Side-chain swaps in a minibinder against a nitroreductase domain

A loop tryptophan, with a proline two residues along, is the landmark of this site on a nitroreductase domain-containing protein from Paenibacillaceae. Beside the loop, target helices present alanines, leucines and a cysteine, bordered by charged side chains.

Target sequence: MTLSNLGPELRSSGSFSGQPVPRQLVLELLNDAVWAPNDGLREPWRFIYADNGGSARLSGLQEPAPAYLIVVMKEESDPYKRDEDFAAVCCLMQNFQLLACERKLGVRRTMKDWIYDRKQMNVFGVQDKERITAVLEIGFWDGDPGATPSAKVAEVKFELL

Starting minibinder, 63 residues: VRKEFDFPDFDGNFWLGVYQTNQQVLRFLAENPELSEEERLEIIRQGIRFNHEKSQEYYARRR

In silico complex, binder last:
Amino acid sequence: MTLSNLGPELRSSGSFSGQPVPRQLVLELLNDAVWAPNDGLREPWRFIYADNGGSARLSGLQEPAPAYLIVVMKEESDPYKRDEDFAAVCCLMQNFQLLACERKLGVRRTMKDWIYDRKQMNVFGVQDKERITAVLEIGFWDGDPGATPSAKVAEVKFELL
Amino acid sequence: VRKEFDFPDFDGNFWLGVYQTNQQVLRFLAENPELSEEERLEIIRQGIRFNHEKSQEYYARRR
């Protein structure tokens, strides 16, 4: 067993089939995923889901997918709370991806440039004191995508004192 | 009758403990390929809830 075989491989690329994603499946995964660490139980997240006709509104902004989950977080002015809340939302997204993998639901996490445009955020119902953390493209994968990653080793920046 | 695995001891570094929990979940799933889908989901849920409970202890000490 190689290092790349620690548990189910998390696929993050490839084409989606046209198969519809059951909304109940996404809700089940979210109900488990929202148990991420979060300071003060602030639950600094909310979700905007787009499928069917709603997903067409993301055409040209995202790659084609049967559904999209817009992950929204509250903007905190306090730097400590902001960092903790961002970490919490990232943990939530990792929980979601692990759970989705076991249900054979493909998830592609994206952070396209448009999510930083306030006008575009407002079009999708994101409030002025919120931001988009990421958009998850969701669908069942189409075929076998060559899931083994390239063996390119990232350089580690390391400094001794 | 629930299958369990040893969760890590969160020795002084909360975020390291979260990482270690997630790695142990992945290792346990890889070493037990005969588990059903429901059993694998339950192991993942246990890891999620363990990290959550440890985060509440961590944040309580910081207040």

The binder meets this surface with two helices, the second making most of the initial contacts. All structures and outcomes here are in silico predictions from a model of the interface, not measurements. Each candidate is compared with the parent sequence, meaning the best design so far.

1. Q23R leaves predicted affinity about the same. Binder Gln23, in helix 1, has no stable contact with the target, and the arginine version cannot be placed reliably, so there is no evidence of a new interaction. The parent sequence stays.

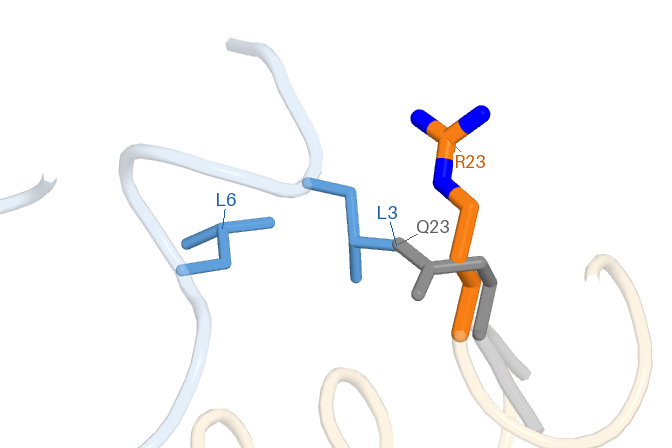
Q23R near target Leu3 and Leu6, with the old side chain in gray, the new one in orange and target residues in blue. The close-ups each come from a single predicted structure, whose polar contacts are dashed; some don't hold up in repeat predictions, and the text doesn't count them.

2. R45G underperforms in silico. Binder Arg45, in helix 2, rests against target Asp32 and forms a salt bridge with it. Glycine cannot supply that charge and tends to loosen helices. Either effect could explain the result, although the candidate's pose is uncertain. Arg45 is retained.

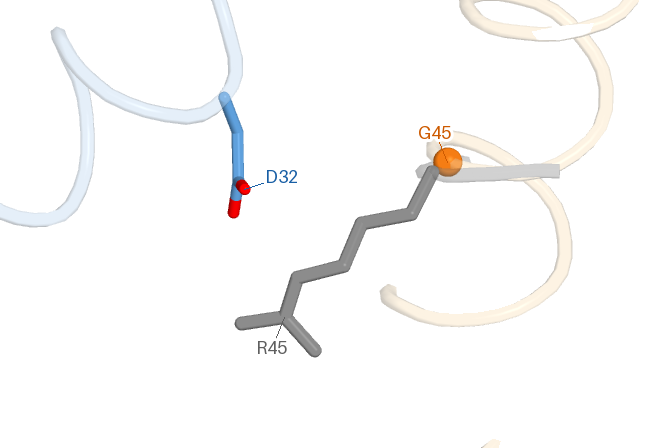
R45G beside target Asp32.

3. With N22F, the modelled interface improves. Binder Asn22, in helix 1, has no consistent partner, whereas phenylalanine lies against target Gln94, Asn95 and Leu98, plausibly covering surface that the small amide leaves open. Elsewhere, binder Trp15 reaches target Ala88, and binder Tyr58 hydrogen-bonds to target Tyr80 and meets Glu84. Binder Tyr59 loses its hydrogen bond to that glutamate. The swap is carried forward.

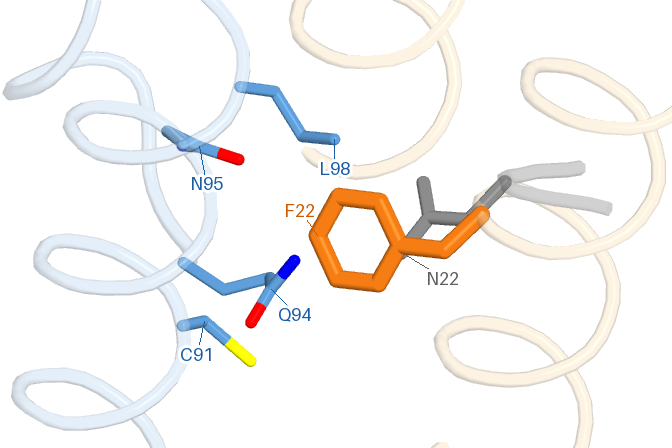
N22F with target Cys91, Gln94, Asn95 and Leu98.

4. Y59H ranks worse. Binder Tyr59, in helix 2, lies along the target loop at Pro37, Asn38 and Asp39. The smaller histidine may fit this loop less well, but no dependable pose is available to confirm that. Tyrosine stays.

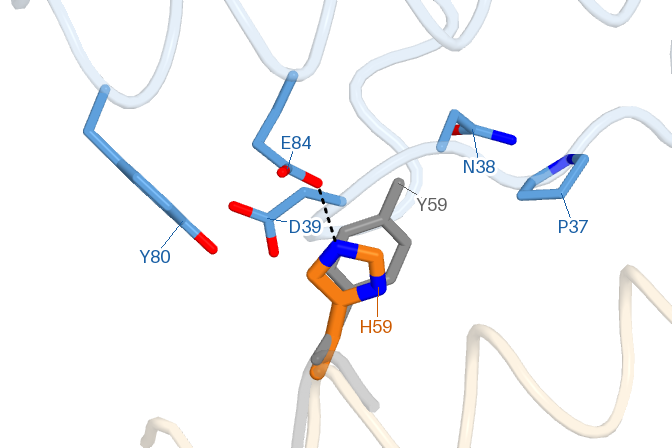
Y59H with target Pro37, Asn38, Asp39, Tyr80 and Glu84.

5. S55G increases predicted affinity. Binder Ser55, in helix 2, sits against target Pro37, which glycine only grazes. Removing the side chain may let neighbours settle differently: binder Asn51 now meets target Pro37, binder Phe22 reaches target Cys91, and binder Tyr59 regains its bond to target Glu84. In exchange, binder Trp15 leaves target Cys91, and binder His52 and Tyr58 lose their respective hydrogen bonds to the target's Ala36 backbone and Tyr80. Gly55 joins the parent sequence.

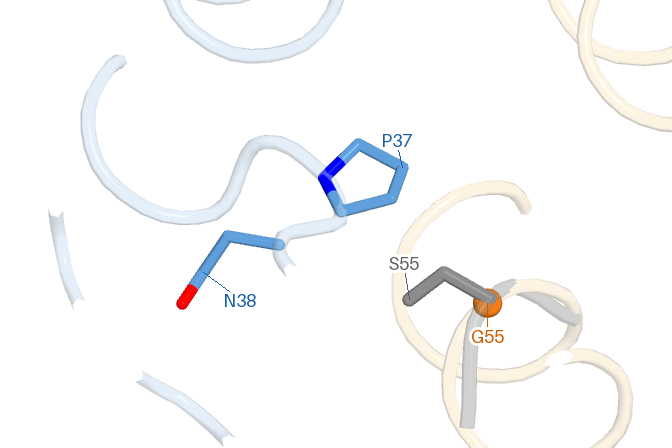
S55G next to target Pro37 and Asn38.

6. With I44Y, the modelled interface deteriorates sharply. Binder Ile44, in helix 2, nestles against target Leu98, Leu99 and Glu102. Tyrosine adds a hydrogen bond to Glu102 but loses Leu99, suggesting that a long, polar-tipped ring suits this leucine patch poorly. New contacts from binder Trp15 to target Cys91 and from binder Gln56 to target Leu41 do not compensate, and the swap is dropped.

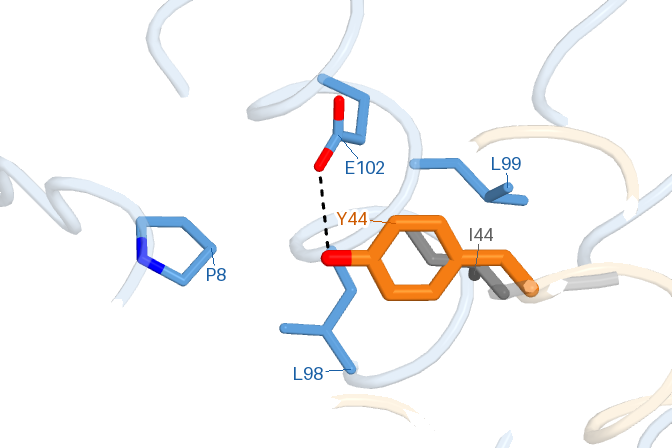
I44Y among target Pro8, Leu98, Leu99 and Glu102.

7. E37Q ranks about level with the parent sequence. In helix 2, binder Glu37 forms a salt bridge with target Arg103, while glutamine hydrogen-bonds to the backbone of target Glu102. One polar interaction appears to stand in for the other. The candidate is not adopted.

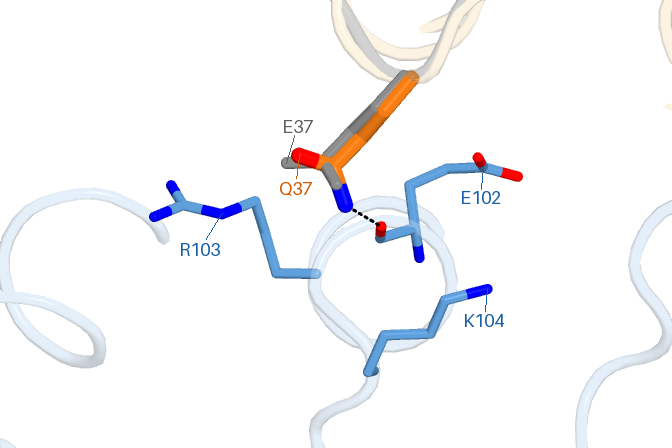
E37Q with target Glu102, Arg103 and Lys104.

8. A30Y and Y59N together leave predicted affinity essentially unchanged. Binder Ala30, in helix 1, skims target Gly7 and Pro8, and tyrosine there finds no lasting contact. Binder Asn59 gives up the bond to target Glu84, but still touches Asp39 and hydrogen-bonds to the target backbone at Asn38 and Gly40. Binder Arg62 also gains a salt bridge to target Asp39. These polar links may offset the lost ring, though neither swap is isolated. Neither is kept.

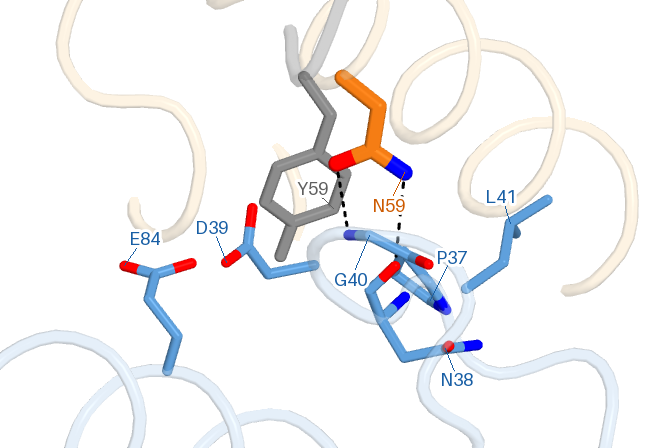
Y59N with target Pro37 through Leu41 and Glu84.

9. Y58H performs much like the parent sequence in silico. Binder Tyr58, in helix 2, by now only brushes target Tyr80 and Glu84, and histidine makes no persistent contact. There seems to be little to lose here. Tyr58 remains.

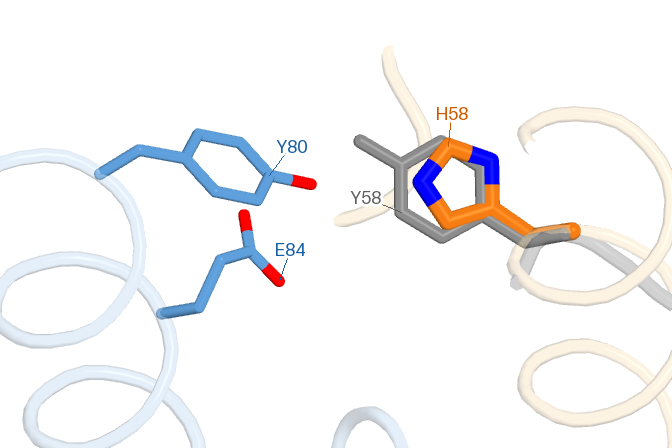
Y58H near target Tyr80 and Glu84.

10. Combining W15F, A30R, E34D and I44V decreases predicted affinity. Binder Trp15, in helix 1, contacts target Pro37, Ala87 and Ala88 and hydrogen-bonds to Glu84; phenylalanine lacks the ring NH and meets only Ala87 and Cys91. Binder Val44 keeps target Leu98 and Leu99 but loses Glu102. Binder Arg30 just grazes target Pro8, and binder loop position 34 stays out of contact. Binder Phe22 also loses target Cys91 and Asn95, and binder Leu41 loses target Glu102. Thinner packing is a likely cause, but no single swap can be blamed. All are discarded.

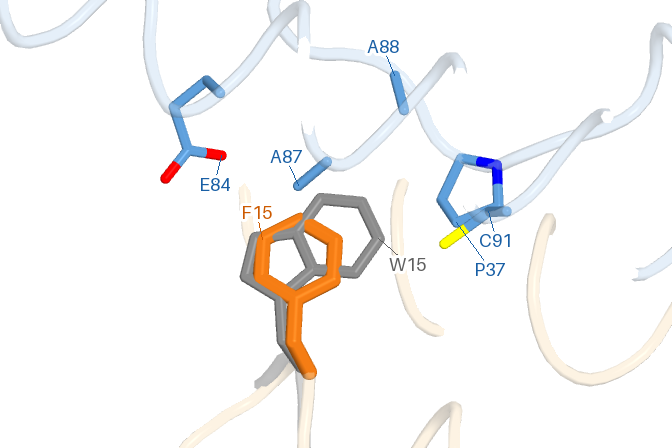
W15F with target Pro37, Glu84, Ala87, Ala88 and Cys91.

11. W15R ranks worse. Arginine forms a salt bridge with target Glu84 but gives up tryptophan's packing against Pro37, Ala87 and Ala88, and binder Phe22 loses target Asn95. A charge pair apparently cannot replace a broad ring on this nonpolar surface. Trp15 stays.

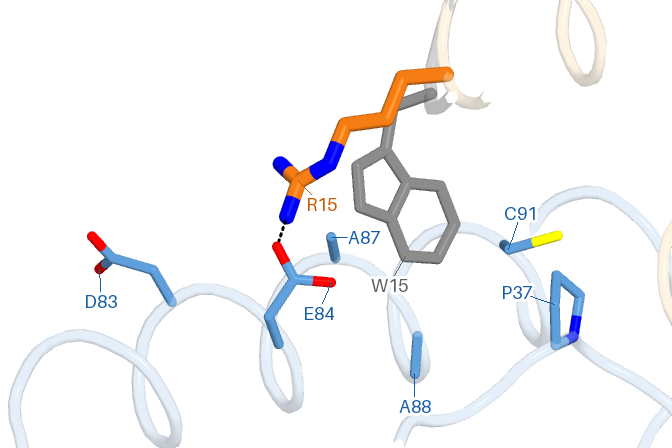
W15R with target Pro37, Asp83, Glu84, Ala87, Ala88 and Cys91.

12. The candidate with P8N and H52F outperforms the parent sequence in silico. Binder position 8, in a loop, has no regular target contact before or after. In helix 2, binder His52 touches target Trp35, while phenylalanine spans both Trp35 and target Leu41. Fuller hydrophobic cover is a reasonable explanation, although the loop swap may contribute. Both are carried forward.

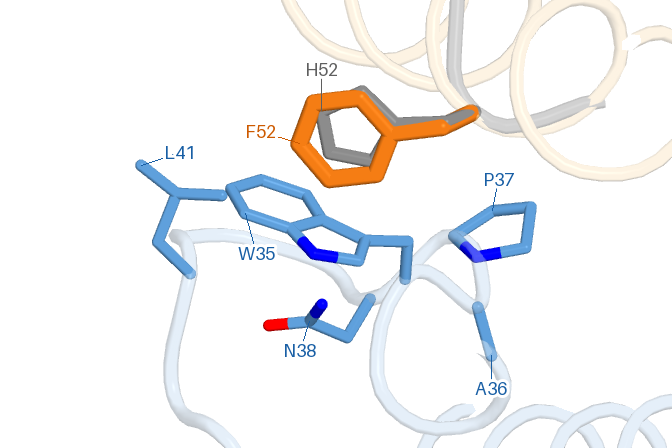
H52F beside target Trp35, Ala36, Pro37, Asn38 and Leu41.

13. With K3V, predicted affinity increases. Neither lysine nor valine at this binder loop position engages the target. Elsewhere, binder Trp15 regains target Cys91 and binder Leu26 loses target Leu98. These contacts do not explain the gain. Val3 enters the parent sequence.

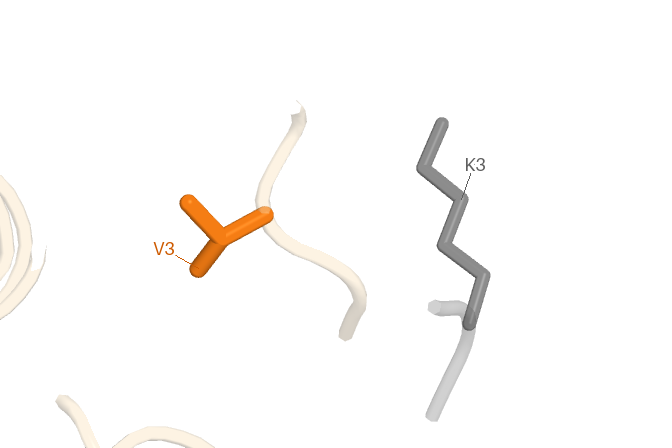
K3V with the old binder laid onto the new pose and no target residue close enough to draw.

14. F22W ranks far worse. Binder Phe22 contacts target Cys91, Gln94 and Leu98, of which tryptophan keeps only Leu98. Binder Trp15 also loses target Pro37, Ala88 and its bond to Glu84, suggesting that the larger ring disturbs the seating of helix 1. Binder Leu26 picks up target Leu6 and binder Gln56 bonds to the backbone of target Asn38, without making up the loss. Phe22 stays.

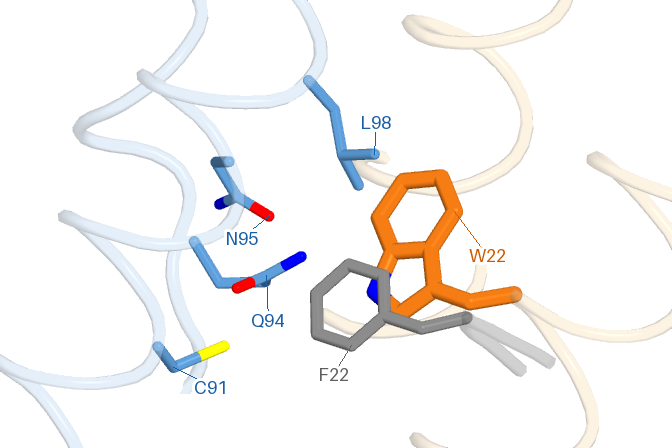
F22W with target Cys91, Gln94, Asn95 and Leu98.

15. F22N with E37S ranks about the same. Binder Asn22 only skims target Gln94 and Leu98. Binder Ser37 trades the salt bridge with target Arg103 for a bond to the Glu102 backbone, and binder Leu41 loses both of those target residues. The contacts do not explain why undoing N22F costs so little; the ring's value may depend on the surrounding sequence, or serine may compensate. The parent sequence is unchanged.

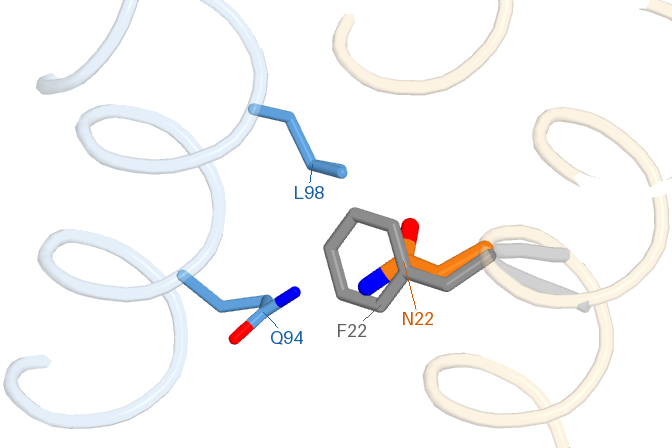
F22N near target Gln94 and Leu98, with the old binder laid onto the new pose.

16. F10D makes little difference to predicted affinity. Neither side chain at this binder loop position holds a target contact, which may be why so large a chemical change is tolerated. The candidate is not adopted.

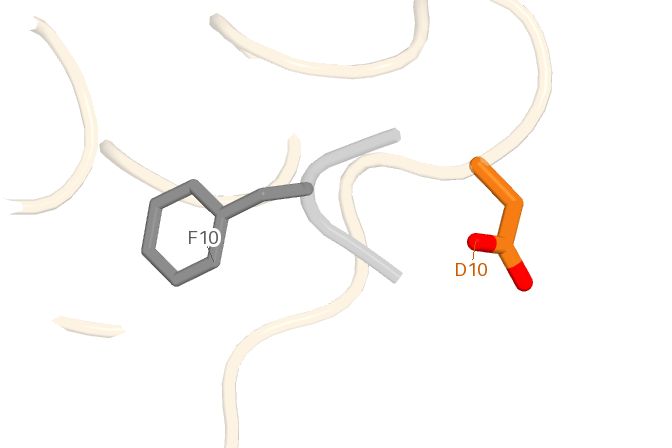
F10D with the old binder overlaid on the new pose and no target residue near enough to show.

17. With D9E, F10D, T21I and E37Q, the modelled interface improves. Binder loop positions 9 and 10 and helix 1 position 21 have no sustained target contact before or after. Binder Gln37 again exchanges the salt bridge with target Arg103 for a bond to the Glu102 backbone, and binder Leu26 returns to target Leu98. F10D and E37Q are each neutral alone in earlier candidates, so the gain may come from D9E, T21I or the combination. All four are kept.

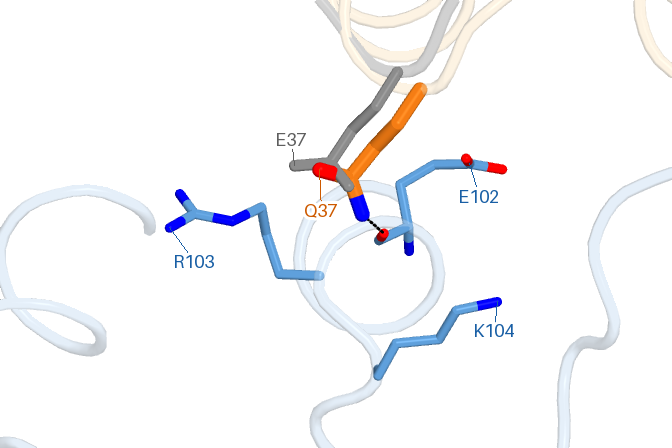
E37Q beside target Glu102, Arg103 and Lys104.

Candidate 17 is the best overall, ranking far better than the starting design and giving a confidently predicted interface. It carries K3V, P8N, D9E, F10D, T21I, N22F, E37Q, H52F and S55G.

Final sequence: VRVEFDFNEDDGNFWLGVYQIFQQVLRFLAENPELSQEERLEIIRQGIRFNFEKGQEYYARRR

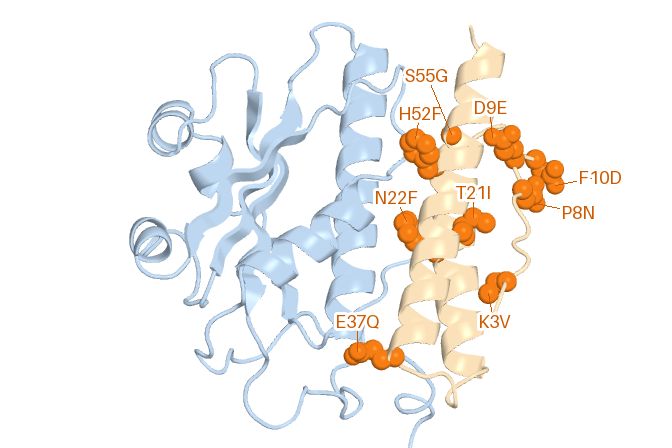
The final complex, with the target in pale blue, the binder in pale orange and side chains that differ from the start as orange spheres.

Against this target, the predictions favor a hydrophobic centre with closely matched side-chain sizes. On binder helix 1, that means Trp15 to cover target Pro37, Ala87, Ala88 and Cys91 while bonding to Glu84. Binder Phe22 suits the target surface from Cys91 to Leu98, though asparagine is tolerated alongside E37S. On helix 2, branched aliphatic Ile44 fits target Leu98 and Leu99, and binder Ile48, never varied, spans target Trp35, Asn95 and Leu99. At the target's Trp35 loop, the favored binder residues are a minimal Gly55, an aromatic, hydrogen-bonding Tyr59 and a nonpolar Phe52, the last tested only with P8N.

Around that centre, the predictions favor complementary polar groups, most clearly binder Arg45 opposite target Asp32. Binder Arg40 and Arg63 pair with target Glu102 and Asp39, respectively, but are untested, and binder position 37 accepts either an acid or a neutral hydrogen-bonding residue. Positions without target contacts can also matter, as K3V shows. The binder swaps to avoid are above all bulkier rings, tryptophan at 22 and tyrosine at 44, followed by arginine at 15, glycine at 45 and histidine at 59. At positions 15 and 44, a new salt bridge or hydrogen bond is not predicted to repay the loss of nonpolar packing.